# Recognizing a helical surface on a Pamexvirus virion structural protein

A surface that mixes hydrocarbon with charge poses a double problem: a binder must cover the nonpolar groups while leaving the polar ones with water or suitable partners. This site, on a virion structural protein from Pamexvirus, is such a surface. It is mostly helical, with leucines, a phenylalanine and a methionine lying among glutamates and arginines.

Target sequence: MAQELLALVAEVAEEMDGVELYPNYSGRAMFGRTCAGFTLDRDVTPLAFFGQLLEAANDMDAEDREAILSVLPEMMRDARTDAMGLGAILYFPSFYVPGFEG

Starting binder, a 71-residue minibinder: SPSAAEIVAKNPELARLILYLVAEDLGLADLFESLSPEFLDKVIEIFKENEGKSMKETFDDIKKAIFKFLQ

Structure prediction before any mutation:
Amino acid sequence: MAQELLALVAEVAEEMDGVELYPNYSGRAMFGRTCAGFTLDRDVTPLAFFGQLLEAANDMDAEDREAILSVLPEMMRDARTDAMGLGAILYFPSFYVPGFEG
Amino acid sequence: SPSAAEIVAKNPELARLILYLVAEDLGLADLFESLSPEFLDKVIEIFKENEGKSMKETFDDIKKAIFKFLQ
């Protein structure tokens, strides 16, 4: 399922430059709920995030690569961005990190 | 293992979403709705031609193609 695959994306994101997991993002648009997010340094755009994710997927075994590829369109359509500090937070209102539901 | 170019070339919806993000990165998201389906074929072609290049290099080439289209 797409939700299980976010844990795999979060593991990959730990290796990305300028990206940090933010598992309990709760902006005003979340209406008191939390969702999966990633903080992005000033020079990192959503485009760069997904580019790095695609490159990392090339290095994974076939099962994990296919899993990431199957969820990417849904994540990209769900993605939103808010300003955060000198950079941004890229977040996914429809997704949560397992163990951090809110 | 398949290259990023193969992944994008075999998934037109992914190519379209990437094009949207490139346009948004340029501050040209409104233009995205006016880009023809033929321009999506150009994006896919760029990915195929750029096999072996980084995603950043490929995205930069797509940006150049958008600017050429706008001339």

Every structure and outcome here comes from a computer model of the interface, and none from experiment. Each mutant carries replacements in the binder and is compared with the parent sequence, the best design up to that point.

## 1. E13Y and F59Y

E13Y with F59Y gives a large predicted loss. In the parent, E13 on binder helix 2 forms a salt bridge with target R77, while F59 on helix 4 rests against target L47 and G51. The mutant has no reliable pose. Removing the charge or bringing a hydroxyl into a nonpolar contact could each be responsible.

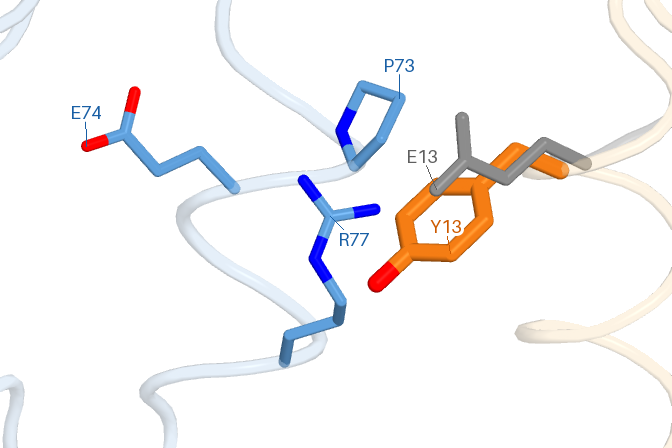
E13Y, overlaid on the parent's pose near target P73, E74 and R77, with the old side chain gray, the new one orange and target residues blue. Here and below, any dashes link polar atoms that lie close in one sampled model; the text counts only contacts that most of the models share.

## 2. M55W and F59L

A large predicted loss follows M55W and F59L. Binder M55 lies across target G51, L54 and E55, with a backbone hydrogen bond to the glutamate. The mutant cannot be placed confidently. Rigid tryptophan may fit poorly where methionine bends, and leucine may cover less than F59 does.

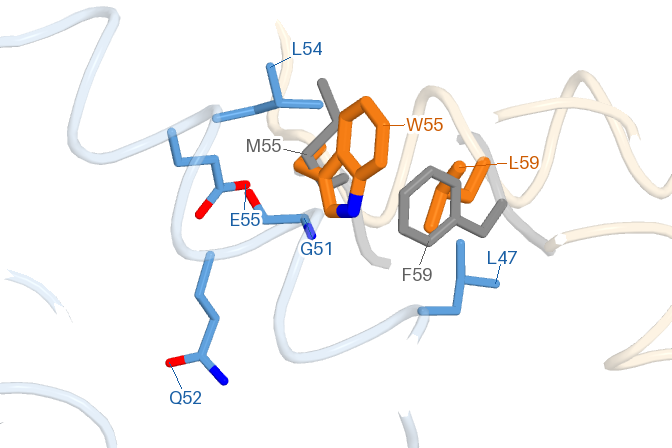
M55W and F59L with target L47, G51, L54 and E55.

## 3. L14F and K63M

Combining L14F with K63M brings a large predicted loss. Binder L14, on helix 2, contacts target M76, whereas K63, on helix 4, only grazes target L47. One side chain grows and the other loses its charge, but without a dependable pose their effects cannot be separated.

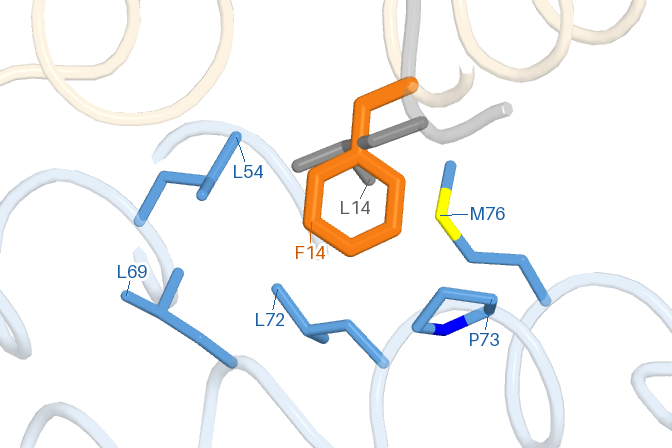
L14F overlaid on the parent's pose, near target L69, P73 and M76.

## 4. P2V and L17I

P2V and L17I produce a large predicted loss. Valine near the binder's amino terminus only brushes the target. On helix 2, I17 keeps target M76 and R77 but loses P73, and binder D25 parts from target T45. Branching nearer the backbone may alter how this helix sits.

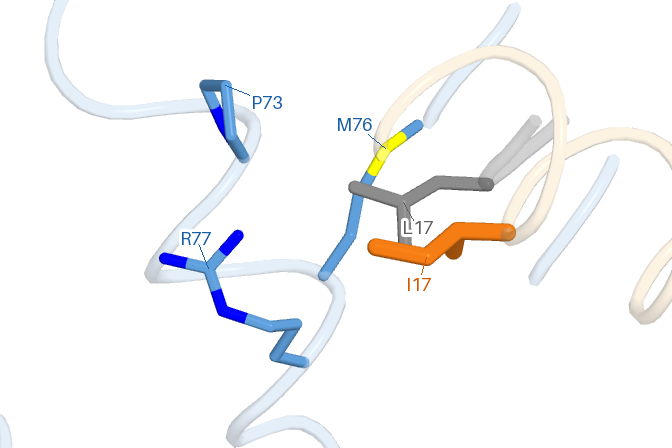
L17I with target P73, M76 and R77.

## 5. P2I and I7V

The pair P2I and I7V shows a predicted loss. Binder I2 gains a backbone hydrogen bond to target R65, and V7 on helix 1 still meets target L69. The shorter valine may cover that leucine less well, although the contacts give no clear explanation.

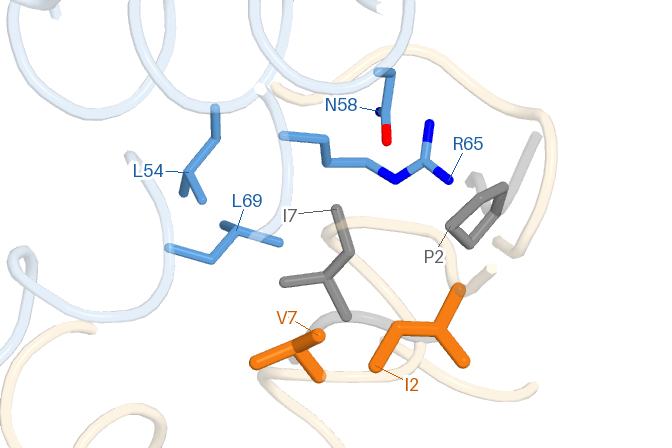
I7V and P2I with target L54, N58, R65 and L69.

## 6. A4V and A29P

A4V with A29P yields a predicted gain. Alanine on binder helix 1 scarcely reaches target N58; valine nestles among target L54, A57, N58, R65 and L69 and makes a backbone hydrogen bond to N58. Binder P2 gains a backbone hydrogen bond to target R65, and binder L14 reaches target P73, though binder L21 leaves target L47.

Valine plausibly fills spare room. Position 29, in a loop, has no lasting target contact, but proline could help by stiffening the chain. Both replacements enter the parent sequence.

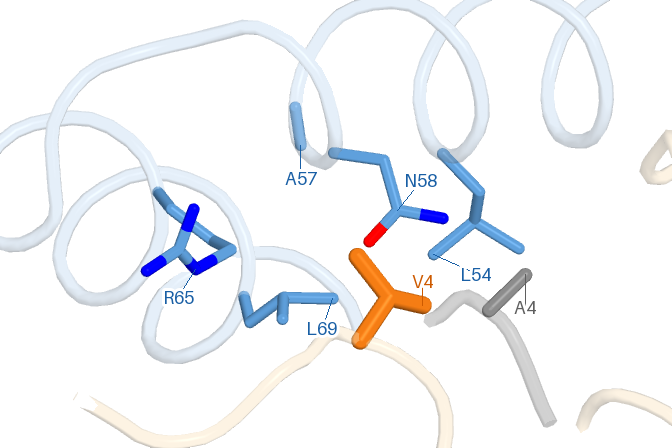
A4V among target L54, A57, N58, R65 and L69.

## 7. E13K and V22A

With E13K and V22A comes a large predicted loss, and no reliable pose. Lysine reverses the charge that pairs with target R77, while alanine shortens a helix 2 side chain resting on target L47. Either repulsion or reduced packing could contribute.

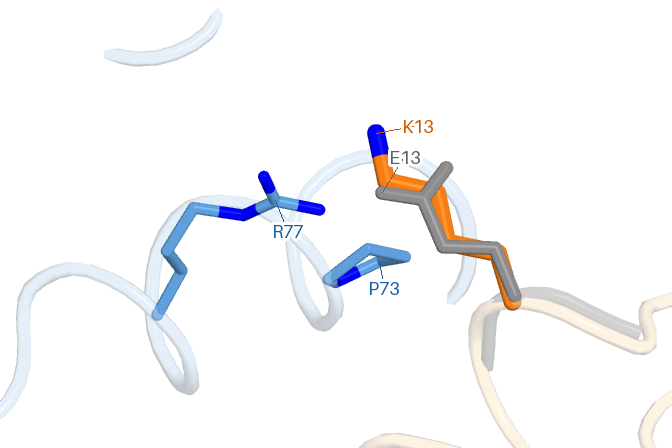
E13K with target P73 and R77.

## 8. E13R and L21K

E13R and L21K incur a large predicted loss. Arginine replaces the acidic partner of target R77, and lysine replaces a helix 2 leucine lying against target F50 and M76. The pose is unresolved, but burying a charge there would probably be costly.

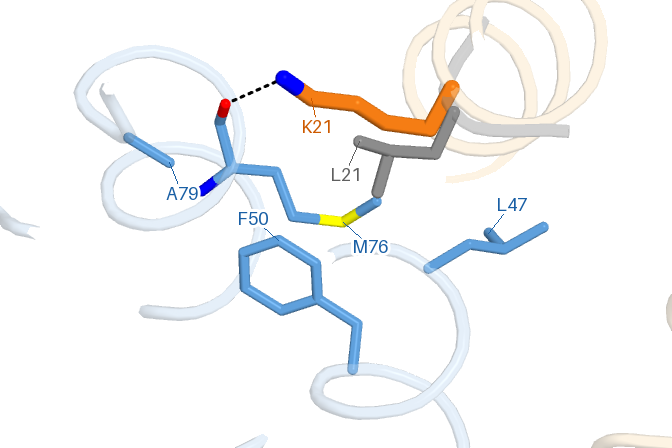
L21K with target L47, F50, M76 and A79.

## 9. F59Y and K63I

F59Y paired with K63I leads to a large predicted loss. Binder F59 covers target L47 and G51, with K63 at the margin. As in mutant 1, a tyrosine-bearing design finds no dependable placement, suggesting an unwelcome hydroxyl, although both cases include another replacement.

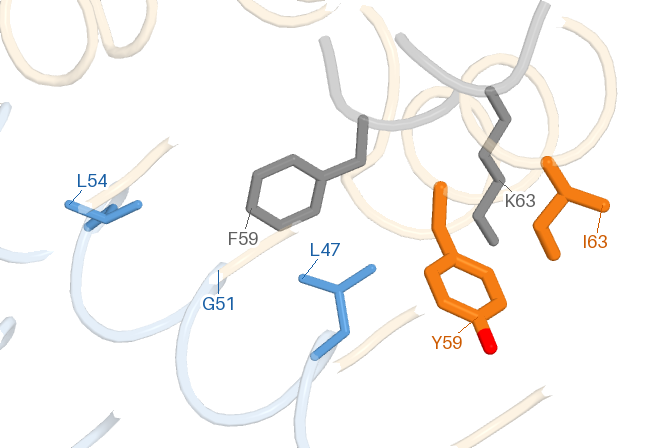
F59Y and K63I with target L47, G51 and L54.

## 10. P2R and E13R

The result of P2R and E13R is a large predicted loss. Binder R2 retains the backbone hydrogen bond to target R65, but R13 sets a positive charge beside target R77 in place of the salt bridge. Binder D25 also loses its packing against target T45. Repulsion is a likely contributor.

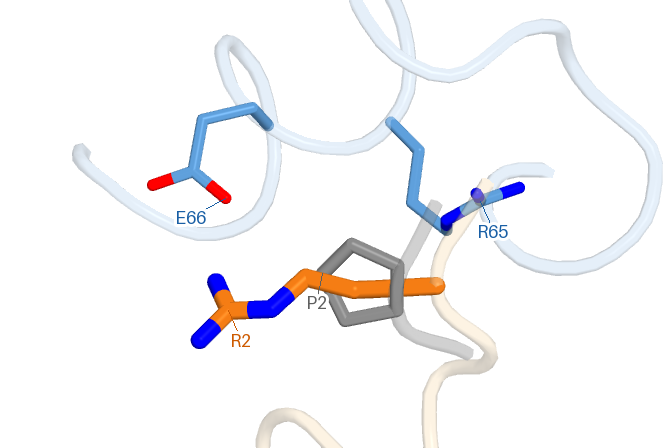
P2R with target R65 and E66.

## 11. L14A and L17M

L14A and L17M together bring a large predicted loss. Binder M17 preserves the contacts with target P73, M76 and R77. A14, however, loses M76 and hardly reaches P73, which suggests that alanine leaves this nonpolar patch underfilled.

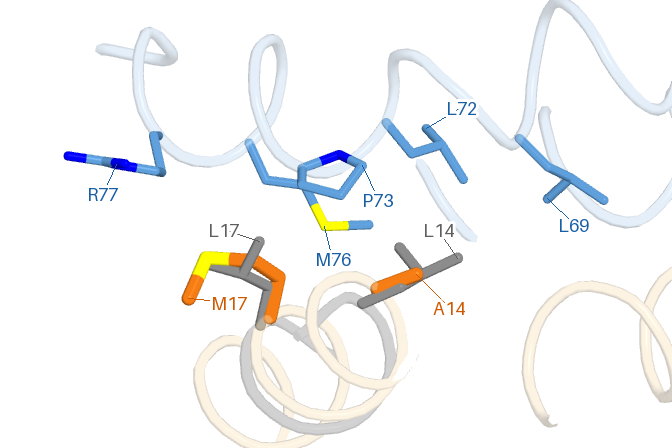
L17M and L14A with target L69, P73, M76 and R77.

## 12. L21N and M55L

For L21N with M55L, the model returns a large predicted loss and no trustworthy pose. Asparagine puts a polar amide where leucine meets target F50 and M76. At binder position 55, a branched leucine may follow target G51, L54 and E55 less closely than methionine.

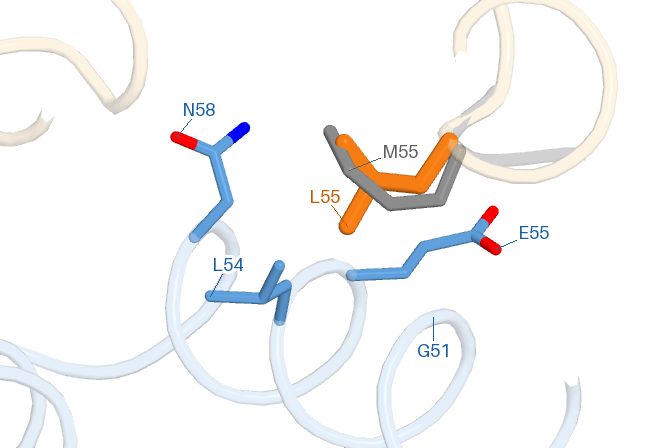
M55L with target G51, L54, E55 and N58.

## 13. I18D and V22L

I18D and V22L give a large predicted loss. On binder helix 2, I18 lightly touches target L54 and M76, and V22 meets target L47. No firm pose emerges. A carboxylate may be poorly solvated in these surroundings, or the larger leucine may crowd its neighbors.

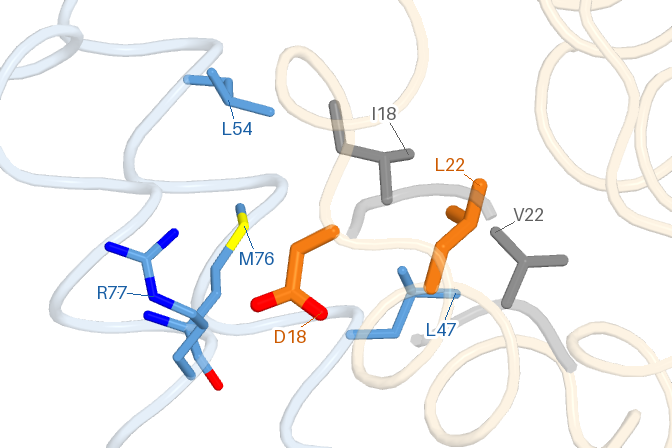
I18D and V22L overlaid on the parent's pose, near target L47, L54 and M76.

## 14. V4Y and N11D

A large predicted loss accompanies V4Y and N11D. Binder Y4 keeps its packing and backbone hydrogen bond with target N58 but gives up L54, A57, R65 and L69, as though too large for valine's niche. Binder loop residue 11 still just skims target P73, while binder L14 loses its packing there.

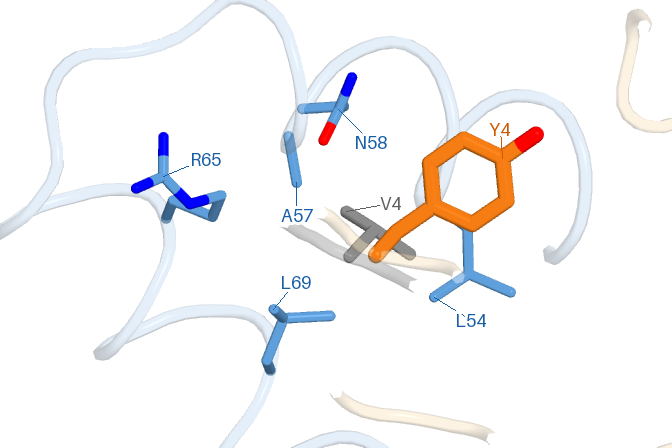
V4Y with target L54, A57, N58, R65 and L69.

## 15. D25S and M55Y

D25S with M55Y registers a large predicted loss, with the pose undetermined. Binder D25, on helix 2, hydrogen-bonds to T45 in a target loop, which the shorter serine may not reach. Tyrosine may also be too bulky for methionine's place over target G51.

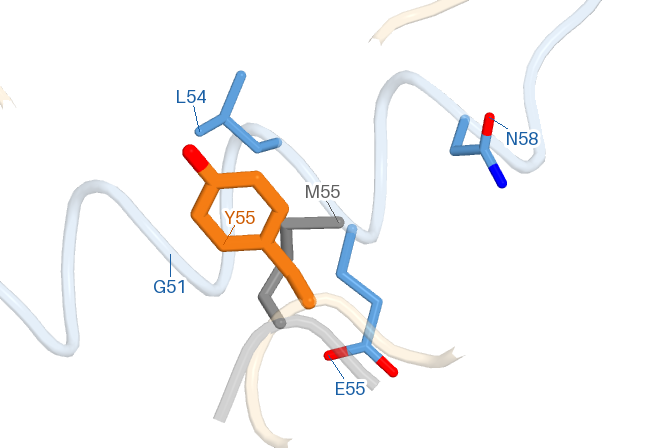
M55Y with target G51, L54, E55 and N58.

## 16. E13K and D25R

Introducing E13K and D25R causes a large predicted loss. The carboxylates that engage target R77 and T45 both become positive groups. No reliable pose remains, consistent with the removal of polar anchors at both ends of binder helix 2.

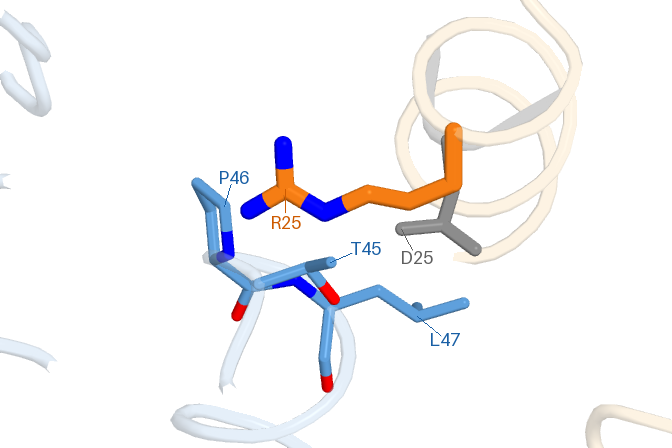
D25R overlaid on the parent's pose, near target T45, P46 and L47.

## 17. S1E and M55R

S1E and M55R show a large predicted loss. Binder S1 only brushes target A62 and R65, whereas M55 is closely packed. Although the new charges might seem to complement target R65 and E55, no confident placement results. Arginine may suit the nonpolar surface at target G51 and L54 poorly.

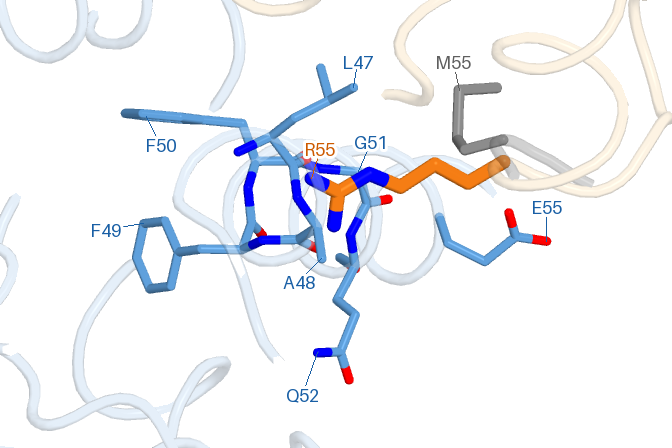
M55R overlaid on the parent's pose, near target L47, G51 and E55.

## 18. V8I and L14F

V8I with L14F delivers a predicted gain. On binder helix 1, V8 has no persistent target contact, but the longer I8 reaches target L54. F14 keeps target P73 and M76 and adds L69. Both appear to extend nonpolar coverage, and both join the parent sequence.

L14F also occurs in mutant 3, with a different partner and parent, so that loss does not show phenylalanine to be unsuitable here.

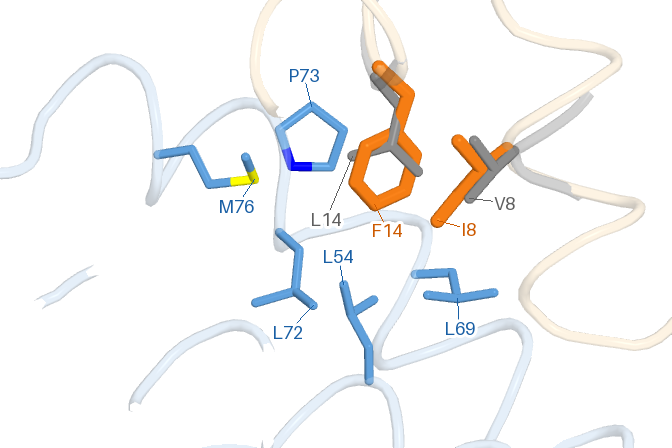
L14F and V8I with target L54, L69, L72, P73 and M76.

## 19. I7L and K63D

I7L and K63D result in a large predicted loss. Leucine shifts the branch point of the side chain facing target L69, and aspartate reverses a charge near target L47. With no dependable pose, the cause remains uncertain.

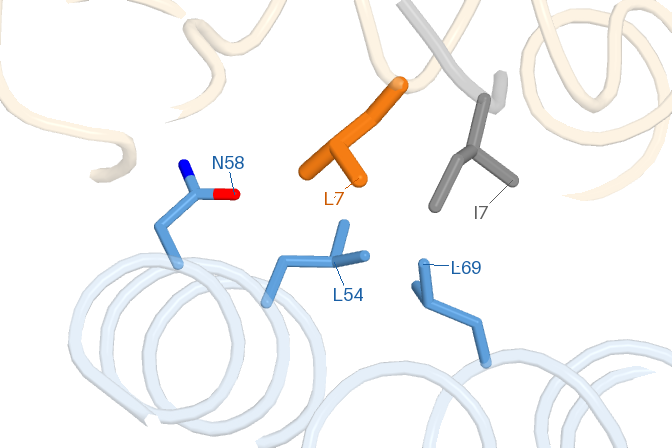
I7L with target L54, N58 and L69.

## What the predictions favor

The best design is mutant 18, carrying A4V, V8I, L14F and A29P. It represents a large predicted gain over the start, and its interface is modelled with confidence.

Final binder: SPSVAEIIAKNPEFARLILYLVAEDLGLPDLFESLSPEFLDKVIEIFKENEGKSMKETFDDIKKAIFKFLQ

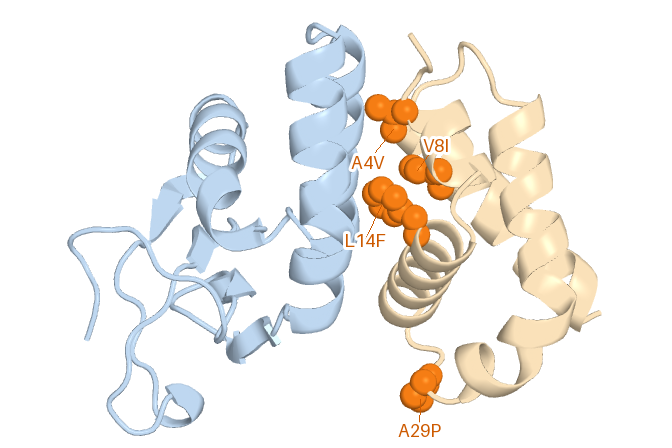
The final complex, with the target pale blue, the binder pale orange and side chains that differ from the start as orange spheres.

The predictions favor closely fitted nonpolar side chains. On binder helix 1, compact V4 sits among target L54, A57, N58 and L69, while I7 and I8 cover target L69 and L54. On helix 2, aromatic F14 and aliphatic L17, I18 and L21 surround target M76, and V22 meets target L47. On helix 4, flexible M55 and aromatic F59 lie over target G51.

The favored polar contacts pair acidic binder E13 with target R77 and binder D25 with target T45. Backbone hydrogen bonds link binder positions 2, 4 and 55 to target R65, N58 and E55, respectively.

Because replacements come in pairs, individual effects remain inferences. Still, the predictions argue against positive charge at binder positions 13 and 25, polar groups at 18, 21 and 59, bulky rings at 4 and 55, and trimming 7, 14 or 22. They favor modest additions of hydrocarbon where room remains, with the polar anchors left in place.